The target is a type II toxin-antitoxin system RelE family toxin from Paenibacillus: MMRGRNFDMYQVGYISKRVKKEINEFSKQEQRAIEEAIEELCVNPRPLSRKYEQLWCCSEIKKIKVGRIRVFYQIDEKNSQIWIGKLDNRDSHTYKTDPKSWFQRTA

The starting binder is a nanobody, numbered sequentially along its chain: QVQLVESGGGLVQPGGRLRLSCAASGFTDNNRIMQWYRQSPGTERELVAAIVWKYGLADYGDSVKGRFTISRDNAKTTVYLEMNSLKPEDTATYYCSARSFPDTYWGRGTQVTVSS

Structure prediction before any mutation:
Amino acid sequence: MMRGRNFDMYQVGYISKRVKKEINEFSKQEQRAIEEAIEELCVNPRPLSRKYEQLWCCSEIKKIKVGRIRVFYQIDEKNSQIWIGKLDNRDSHTYKTDPKSWFQRTA
Amino acid sequence: QVQLVESGGGLVQPGGRLRLSCAASGFTDNNRIMQWYRQSPGTERELVAAIVWKYGLADYGDSVKGRFTISRDNAKTTVYLEMNSLKPEDTATYYCSARSFPDTYWGRGTQVTVSS
Repeated sequence: MMRGRNFDMYQVGYISKRVKKEINEFSKQEQRAIEEAIEELCVNPRPLSRKYEQLWCCSEIKKIKVGRIRVFYQIDEKNSQIWIGKLDNRDSHTYKTDPKSWFQRTA
Repeated sequence: QVQLVESGGGLVQPGGRLRLSCAASGFTDNNRIMQWYRQSPGTERELVAAIVWKYGLADYGDSVKGRFTISRDNAKTTVYLEMNSLKPEDTATYYCSARSFPDTYWGRGTQVTVSS
């Protein structure tokens, strides 16, 4: 058993190329803010300062806010990984698709 | 193929300093966590320091906070461990490690001995 297990450090990735495309459609200023949030997730997977919460329908899906942007992700605690599965604006009707489908990986 | 090669170990007096290096090659992206572990005979391997490669964010085990500093050099793909105020309790084999899902990679280790 390894000592020093108080290191909460996570690799943060995107579940698919779709997520990268979603990020690229935001303004450059918004993209910088998203990157800062991703940087924080690496060492703070549940940032209360960013209105961290879980989706009621799907508790494995986590949500934070970056300005008007919602960032949805899952935490793999066993492998210390965070997978970003969706980004959208808070005022959009993003739940027209099943949130669980956002985290399906493609080959 | 990923390779991790440690260097910089040696014999030093209490209160002294050393700088360990871990030369990393063969990675295809910057999404990894680089780590220093240590192990002395009769003990379990101890995580000493870790750094998120992409962002340079670091953390330390309680026994080394304030004395050790982990850092990176993107241009050389090298991770360092600067060790100050060394104590006999710091004597161990120090290992460089990389977590790059799905794999964890290990170097061969470098010996640090703190003795008067």

Every structure and outcome here is a computed prediction, and none has been measured.

## Step 1: Y55H

Problem: The binder's Y55, in CDR2, hydrogen-bonds to target E35 and packs against E35, E39 and C42. Is the Y55H variant predicted to be less sticky?

Solution: Yes, far less, and no reliable binding pose emerges. Histidine is shorter than tyrosine and probably cannot reach E35 while covering the same stretch of helix.

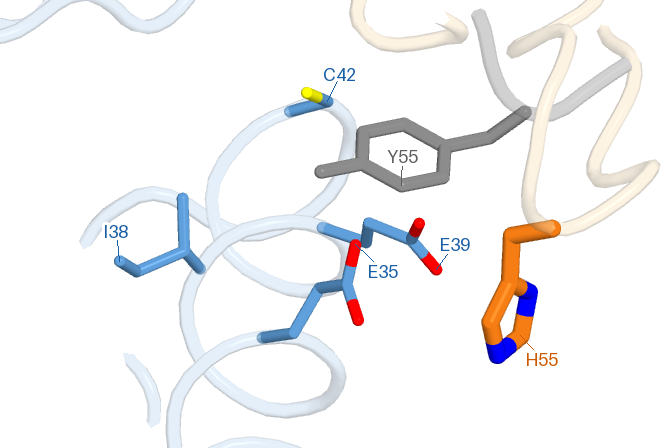
Y55H near target E35, I38, E39 and C42, with the old side chain gray, the new one orange and target residues blue. Only one of the repeated predictions is pictured each time, with dashes for its possible hydrogen bonds; the discussion ignores those that don't recur across predictions.

## Step 2: Y55M

Problem: Y55M puts a flexible, nonpolar chain on that same target helix. Does it push predicted affinity up or down?

Solution: Sharply down, with the binder's placement again uncertain. Methionine offers neither a flat ring nor a hydroxyl for E35, so greasy bulk alone seems insufficient.

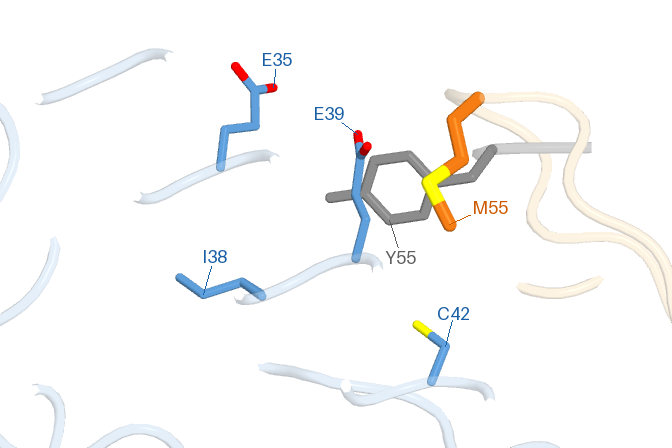
Y55M beside target E35, I38, E39 and C42.

## Step 3: A58G/F101Y

Problem: In CDR2, A58 only grazes target M9. In CDR3, F101 packs against target N79 and Q81, and its backbone hydrogen-bonds to Q11. What is the computed verdict on A58G/F101Y?

Solution: Beneficial, and this becomes the template, the design that later mutations build on. Y101 keeps the backbone bond and rests on Q81 and W83, while binder N31 gains packing against Q11. G58 still only brushes M9. A ring meeting W83 is a plausible gain, though the two mutations share the credit.

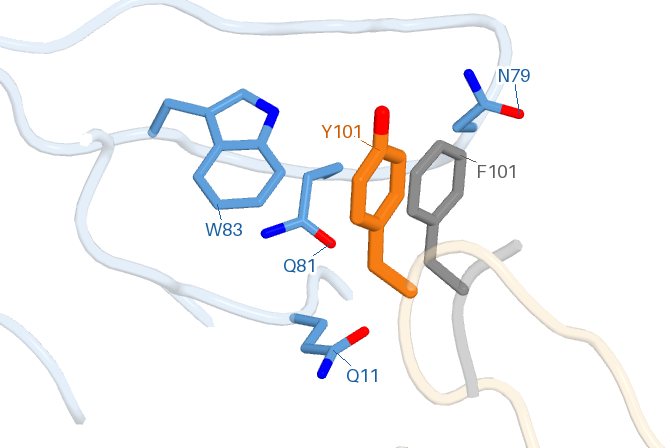
F101Y among target Q11, N79, Q81 and W83.

## Step 4: V52W

Problem: V52, in CDR2, sits against target M9 and C42. Does V52W weaken or strengthen modelled binding?

Solution: It weakens it greatly. W52 touches V12 and C42 but leaves M9. Elsewhere, the binder loses K54's salt bridge to E35, Y55's contact with C42 and N31's packing on Q11. The large ring probably pushes its neighbours out of place.

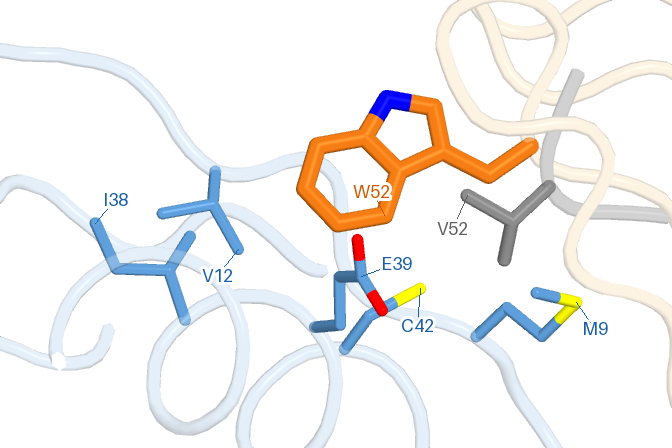
V52W with target M9, V12, I38, E39 and C42.

## Step 5: I33F/Y101F

Problem: I33, in CDR1, lies against target M9, Y10 and Q11, while Y101 rests on Q81 and W83. With I33F/Y101F, is the binder expected to become less sticky?

Solution: Yes, much less, and the model cannot settle on a pose. The starting binder docked with F101, so crowding by F33 is the likelier culprit, but this pair cannot separate the two.

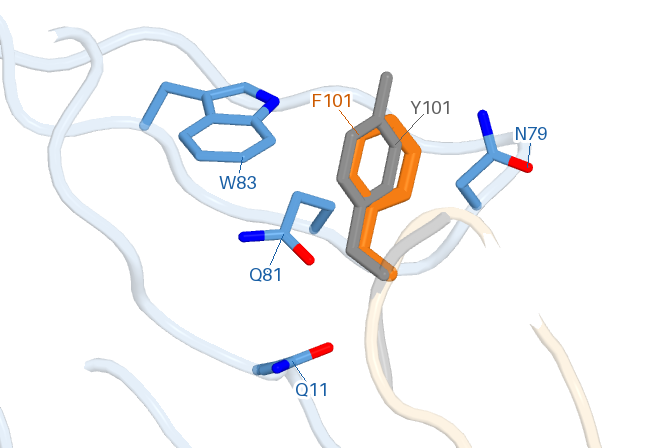
Y101F near target Q11, N79, Q81 and W83, with the variant laid onto the template's pose.

## Step 6: Y101T

Problem: Y101T alone replaces the ring on target Q81 and W83 with a small polar side chain. Which way does predicted affinity move?

Solution: A long way down. T101 keeps the backbone bond to Q11, still touches Q81 and adds hydrogen bonds to both. However, the W83 contact disappears, as does binder N31's packing on Q11. The extra hydrogen bonds apparently cannot replace the ring.

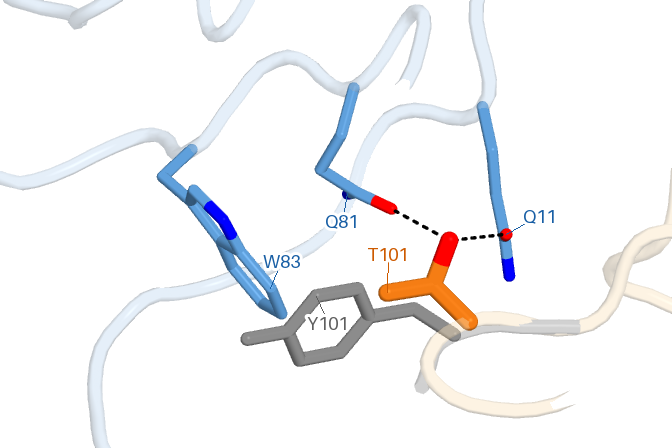
Y101T beside target Q11, Q81 and W83.

## Step 7: L57W

Problem: L57, in CDR2, leans on E39 and V43 of the target helix. What is the model's verdict on L57W?

Solution: Highly detrimental, leaving no trustworthy complex. Tryptophan may simply be too bulky for the space that leucine fills.

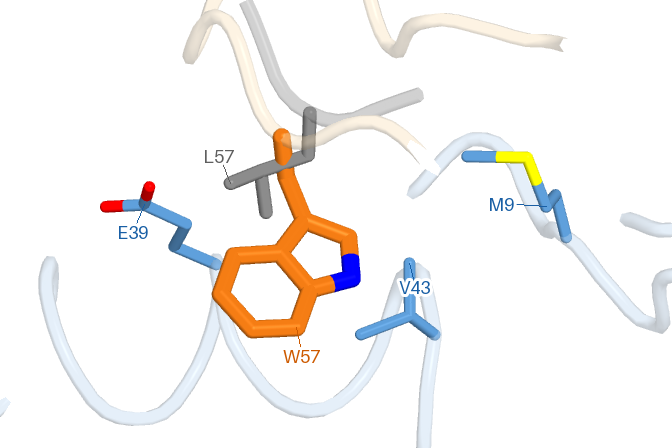
L57W near target M9, E39 and V43.

## Step 8: Y55F/Y101F

Problem: Y55 hydrogen-bonds to target E35, and Y101 lies on Q81 and W83. Y55F/Y101F keeps both rings and removes both hydroxyls. Is binding predicted to weaken or strengthen?

Solution: It weakens severely, and the docking becomes uncertain. Losing the bond to E35 would fit all three replacements of Y55 so far, although Y101F may contribute.

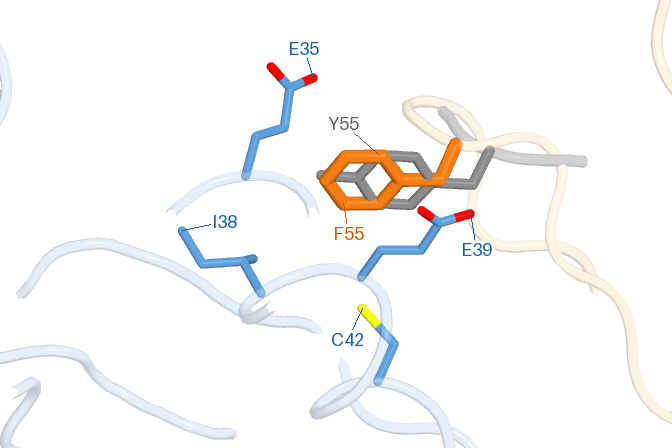
Y55F with target E35, I38, E39 and C42.

## Step 9: D59S

Problem: D59, in CDR2, packs against target F7. Does D59S make the binder less sticky in the model?

Solution: Yes, far less, with no dependable pose. Serine may cover too little of F7, but that contact alone hardly explains so large a loss.

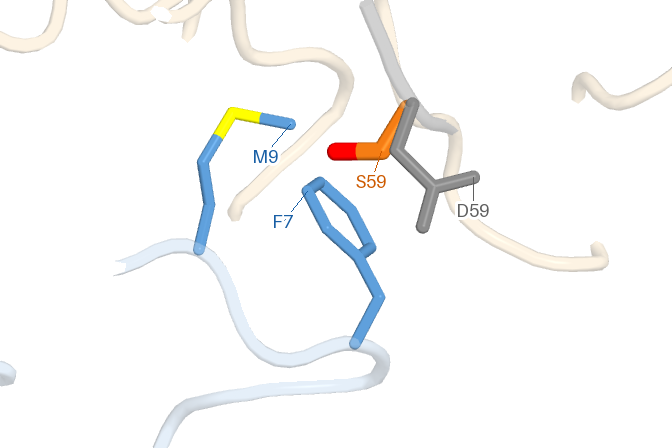
D59S near target F7 and M9, with the variant overlaid on the template's pose.

## Step 10: Q35Y

Problem: The binder's Q35, at the end of CDR1, makes no consistent contact with the target. Would Q35Y send computed affinity up or down?

Solution: Steeply down, and the binder finds no clear placement. The contacts offer no explanation, though a large ring might disturb nearby binder side chains.

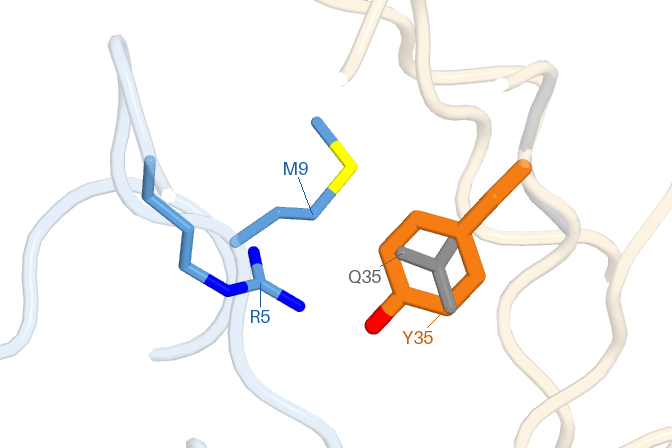
Q35Y near target R5 and M9, with the variant superposed on the template's pose.

## Step 11: L57A/Y101N

Problem: L57 touches target E39 and V43, and Y101 touches Q81 and W83. What is the predicted verdict on L57A/Y101N, which shrinks both?

Solution: Detrimental. A57 retains only E39. N101 keeps the backbone bond, packs on Q11 and hydrogen-bonds to Q11, Q81 and the backbone of N79, but misses W83. Binder N31 loses its Q11 packing and its bond to the V12 backbone, and the K54 salt bridge to E35 breaks. These losses seem to outweigh the new bonds, though neither mutation can be singled out.

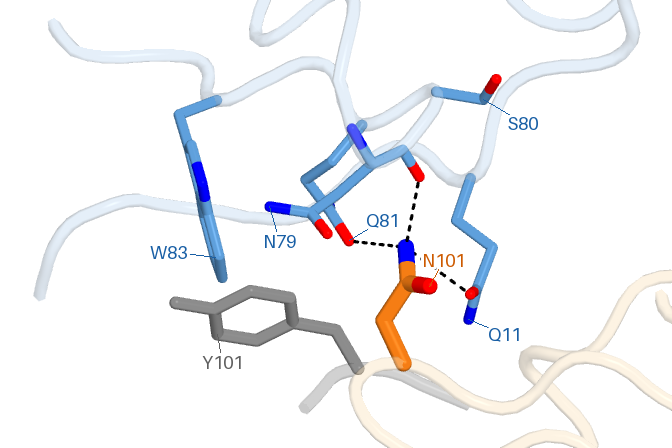
Y101N among target Q11, N79, S80, Q81 and W83.

## Step 12: N31S

Problem: N31, in CDR1, packs on target Q11, bonds to it through its own backbone, and hydrogen-bonds to the backbone of V12. Does N31S weaken or strengthen predicted binding?

Solution: It strengthens it, and the template now carries A58G, F101Y and N31S. S31 gives up the old contacts for a hydrogen bond to Q11, and binder D29 gains one to Q11 too. The smaller side chain may let the loop settle more closely around this glutamine.

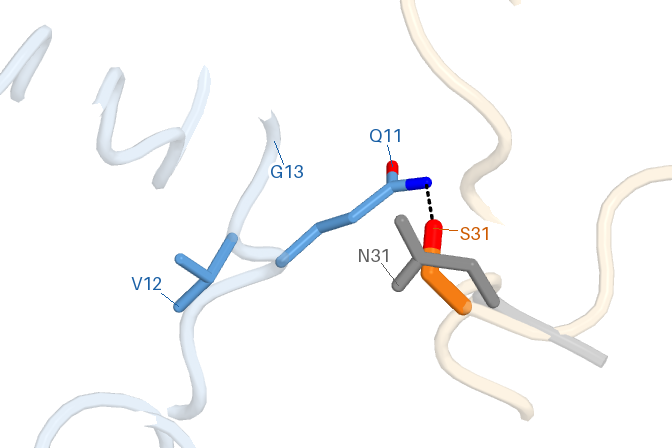
N31S beside target Q11, V12 and G13.

## Step 13: Y101I

Problem: In this template, Y101 packs against target N79, Q81 and W83. Is the Y101I variant expected to be less sticky?

Solution: Yes, by a wide margin. I101 keeps the backbone bond and touches Q11, Q81 and W83, losing N79, while binder R99 gains a salt bridge to target D8. The contacts alone do not account for the drop. Taken with threonine and asparagine, it suggests that the site prefers a flat aromatic ring, and that merely reaching W83 is not enough.

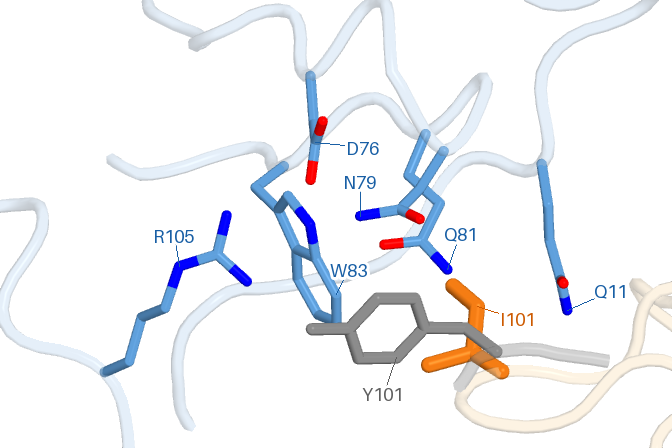
Y101I with target Q11, D76, N79, Q81, W83 and R105.

## Step 14: L57V/R99M

Problem: L57 now touches only target V43, and R99, in CDR3, hydrogen-bonds to the backbone of target M9. Does L57V/R99M raise or lower modelled affinity?

Solution: It lowers it drastically, and no convincing pose remains. Methionine cannot donate arginine's hydrogen bond, and valine may fall short of V43. Either could be responsible.

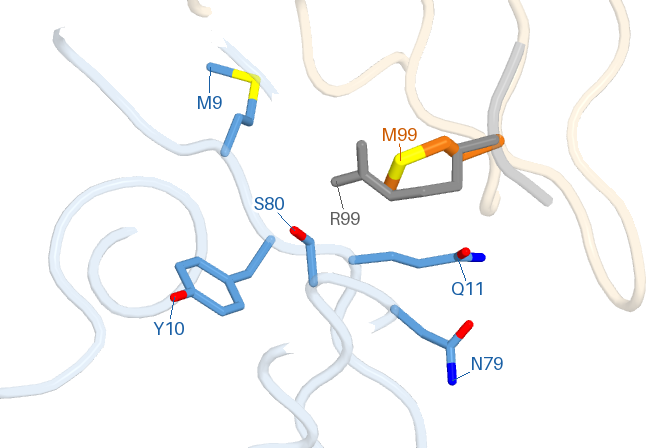
R99M near target M9, Y10, Q11, N79 and S80, with the variant laid onto the template's pose.

## Step 15: I51F/D59F

Problem: In CDR2, I51 makes only glancing contact with target M9, and D59 sits against F7. What verdict does the prediction give on I51F/D59F?

Solution: Very detrimental, with the complex left unresolved. Two added rings could crowd the interface or distort CDR2, and their separate effects are unknown.

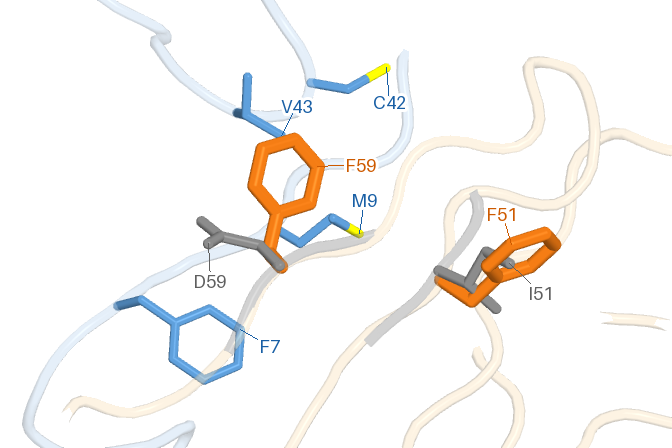
D59F and I51F near target F7, M9, C42 and V43, with the variant overlaid on the template's pose.

## Step 16: D29E

Problem: D29, in CDR1, hydrogen-bonds to target Q11. D29E keeps the charge and adds one carbon. Is binding expected to weaken or strengthen?

Solution: It weakens greatly, and the model no longer places the binder with confidence. The bond to Q11 may depend on aspartate's exact reach, or the loop may need aspartate to hold its shape.

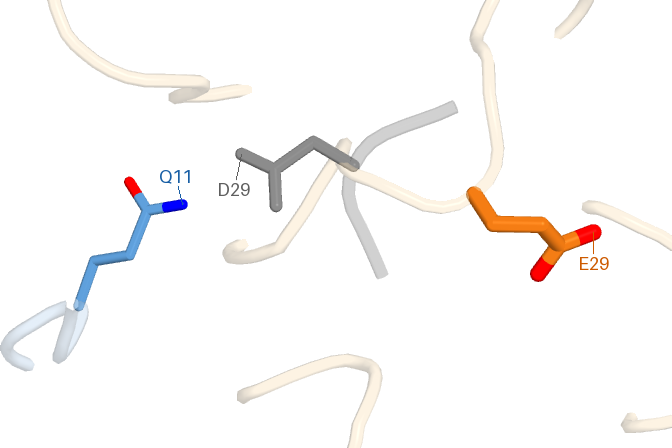
D29E beside target Q11.

## Step 17: A50S/L57K

Problem: In CDR2, A50 nestles against target F7 and M9, and L57 against V43. With A50S/L57K, does predicted stickiness fall?

Solution: Yes, steeply, and no credible pose is found. Both mutations put polar groups against nonpolar target side chains, which probably costs more than lysine could gain from nearby E39. Neither is tested alone.

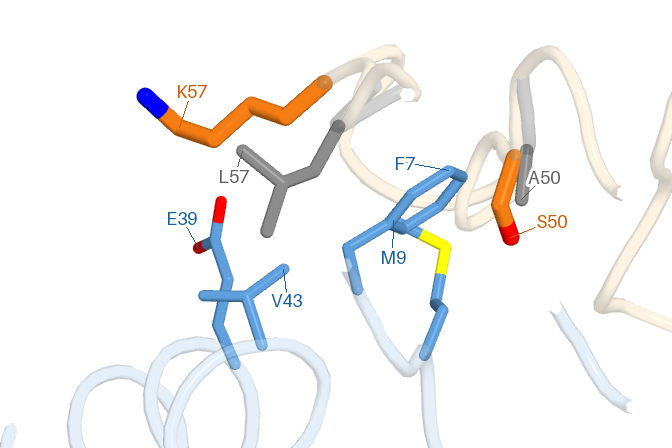
L57K and A50S near target F7, M9, E39 and V43, with the variant superposed on the template's pose.

## What this target wants

The best design is the step 12 template, N31S/A58G/F101Y: QVQLVESGGGLVQPGGRLRLSCAASGFTDNSRIMQWYRQSPGTERELVAAIVWKYGLGDYGDSVKGRFTISRDNAKTTVYLEMNSLKPEDTATYYCSARSYPDTYWGRGTQVTVSS

It is predicted to bind far better than the starting nanobody, with moderate confidence in the modelled interface.

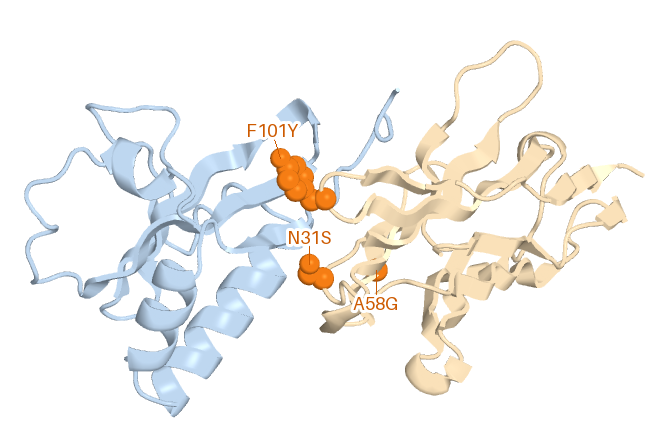
The final complex, with the target pale blue, the binder pale orange and side chains that differ from the start as orange spheres.

The predictions favor surrounding target Q11 with short polar side chains, aspartate at binder position 29 and serine at 31, along with a backbone hydrogen bond from 101. At 101 they favor an aromatic ring against target N79, Q81 and W83, with tyrosine in the best design.

On the target helix, they favor binder Y55 for its ring and its hydroxyl bond to E35, K54 for a salt bridge to E35, and a medium-sized nonpolar L57 against V43. Around target F7, M9 and Y10, they favor keeping the compact nonpolar set of I33, L47, A50 and V52, with D59 against F7 and R99 bonded to the M9 backbone. Several of these are supported only by contacts or paired mutations.

The predictions argue against large rings at binder positions 35, 52 and 57, and less certainly at 33, 51 and 59. They also disfavor replacing Y55, lengthening D29, shrinking D59, or trading the ring at 101 for extra hydrogen bonds.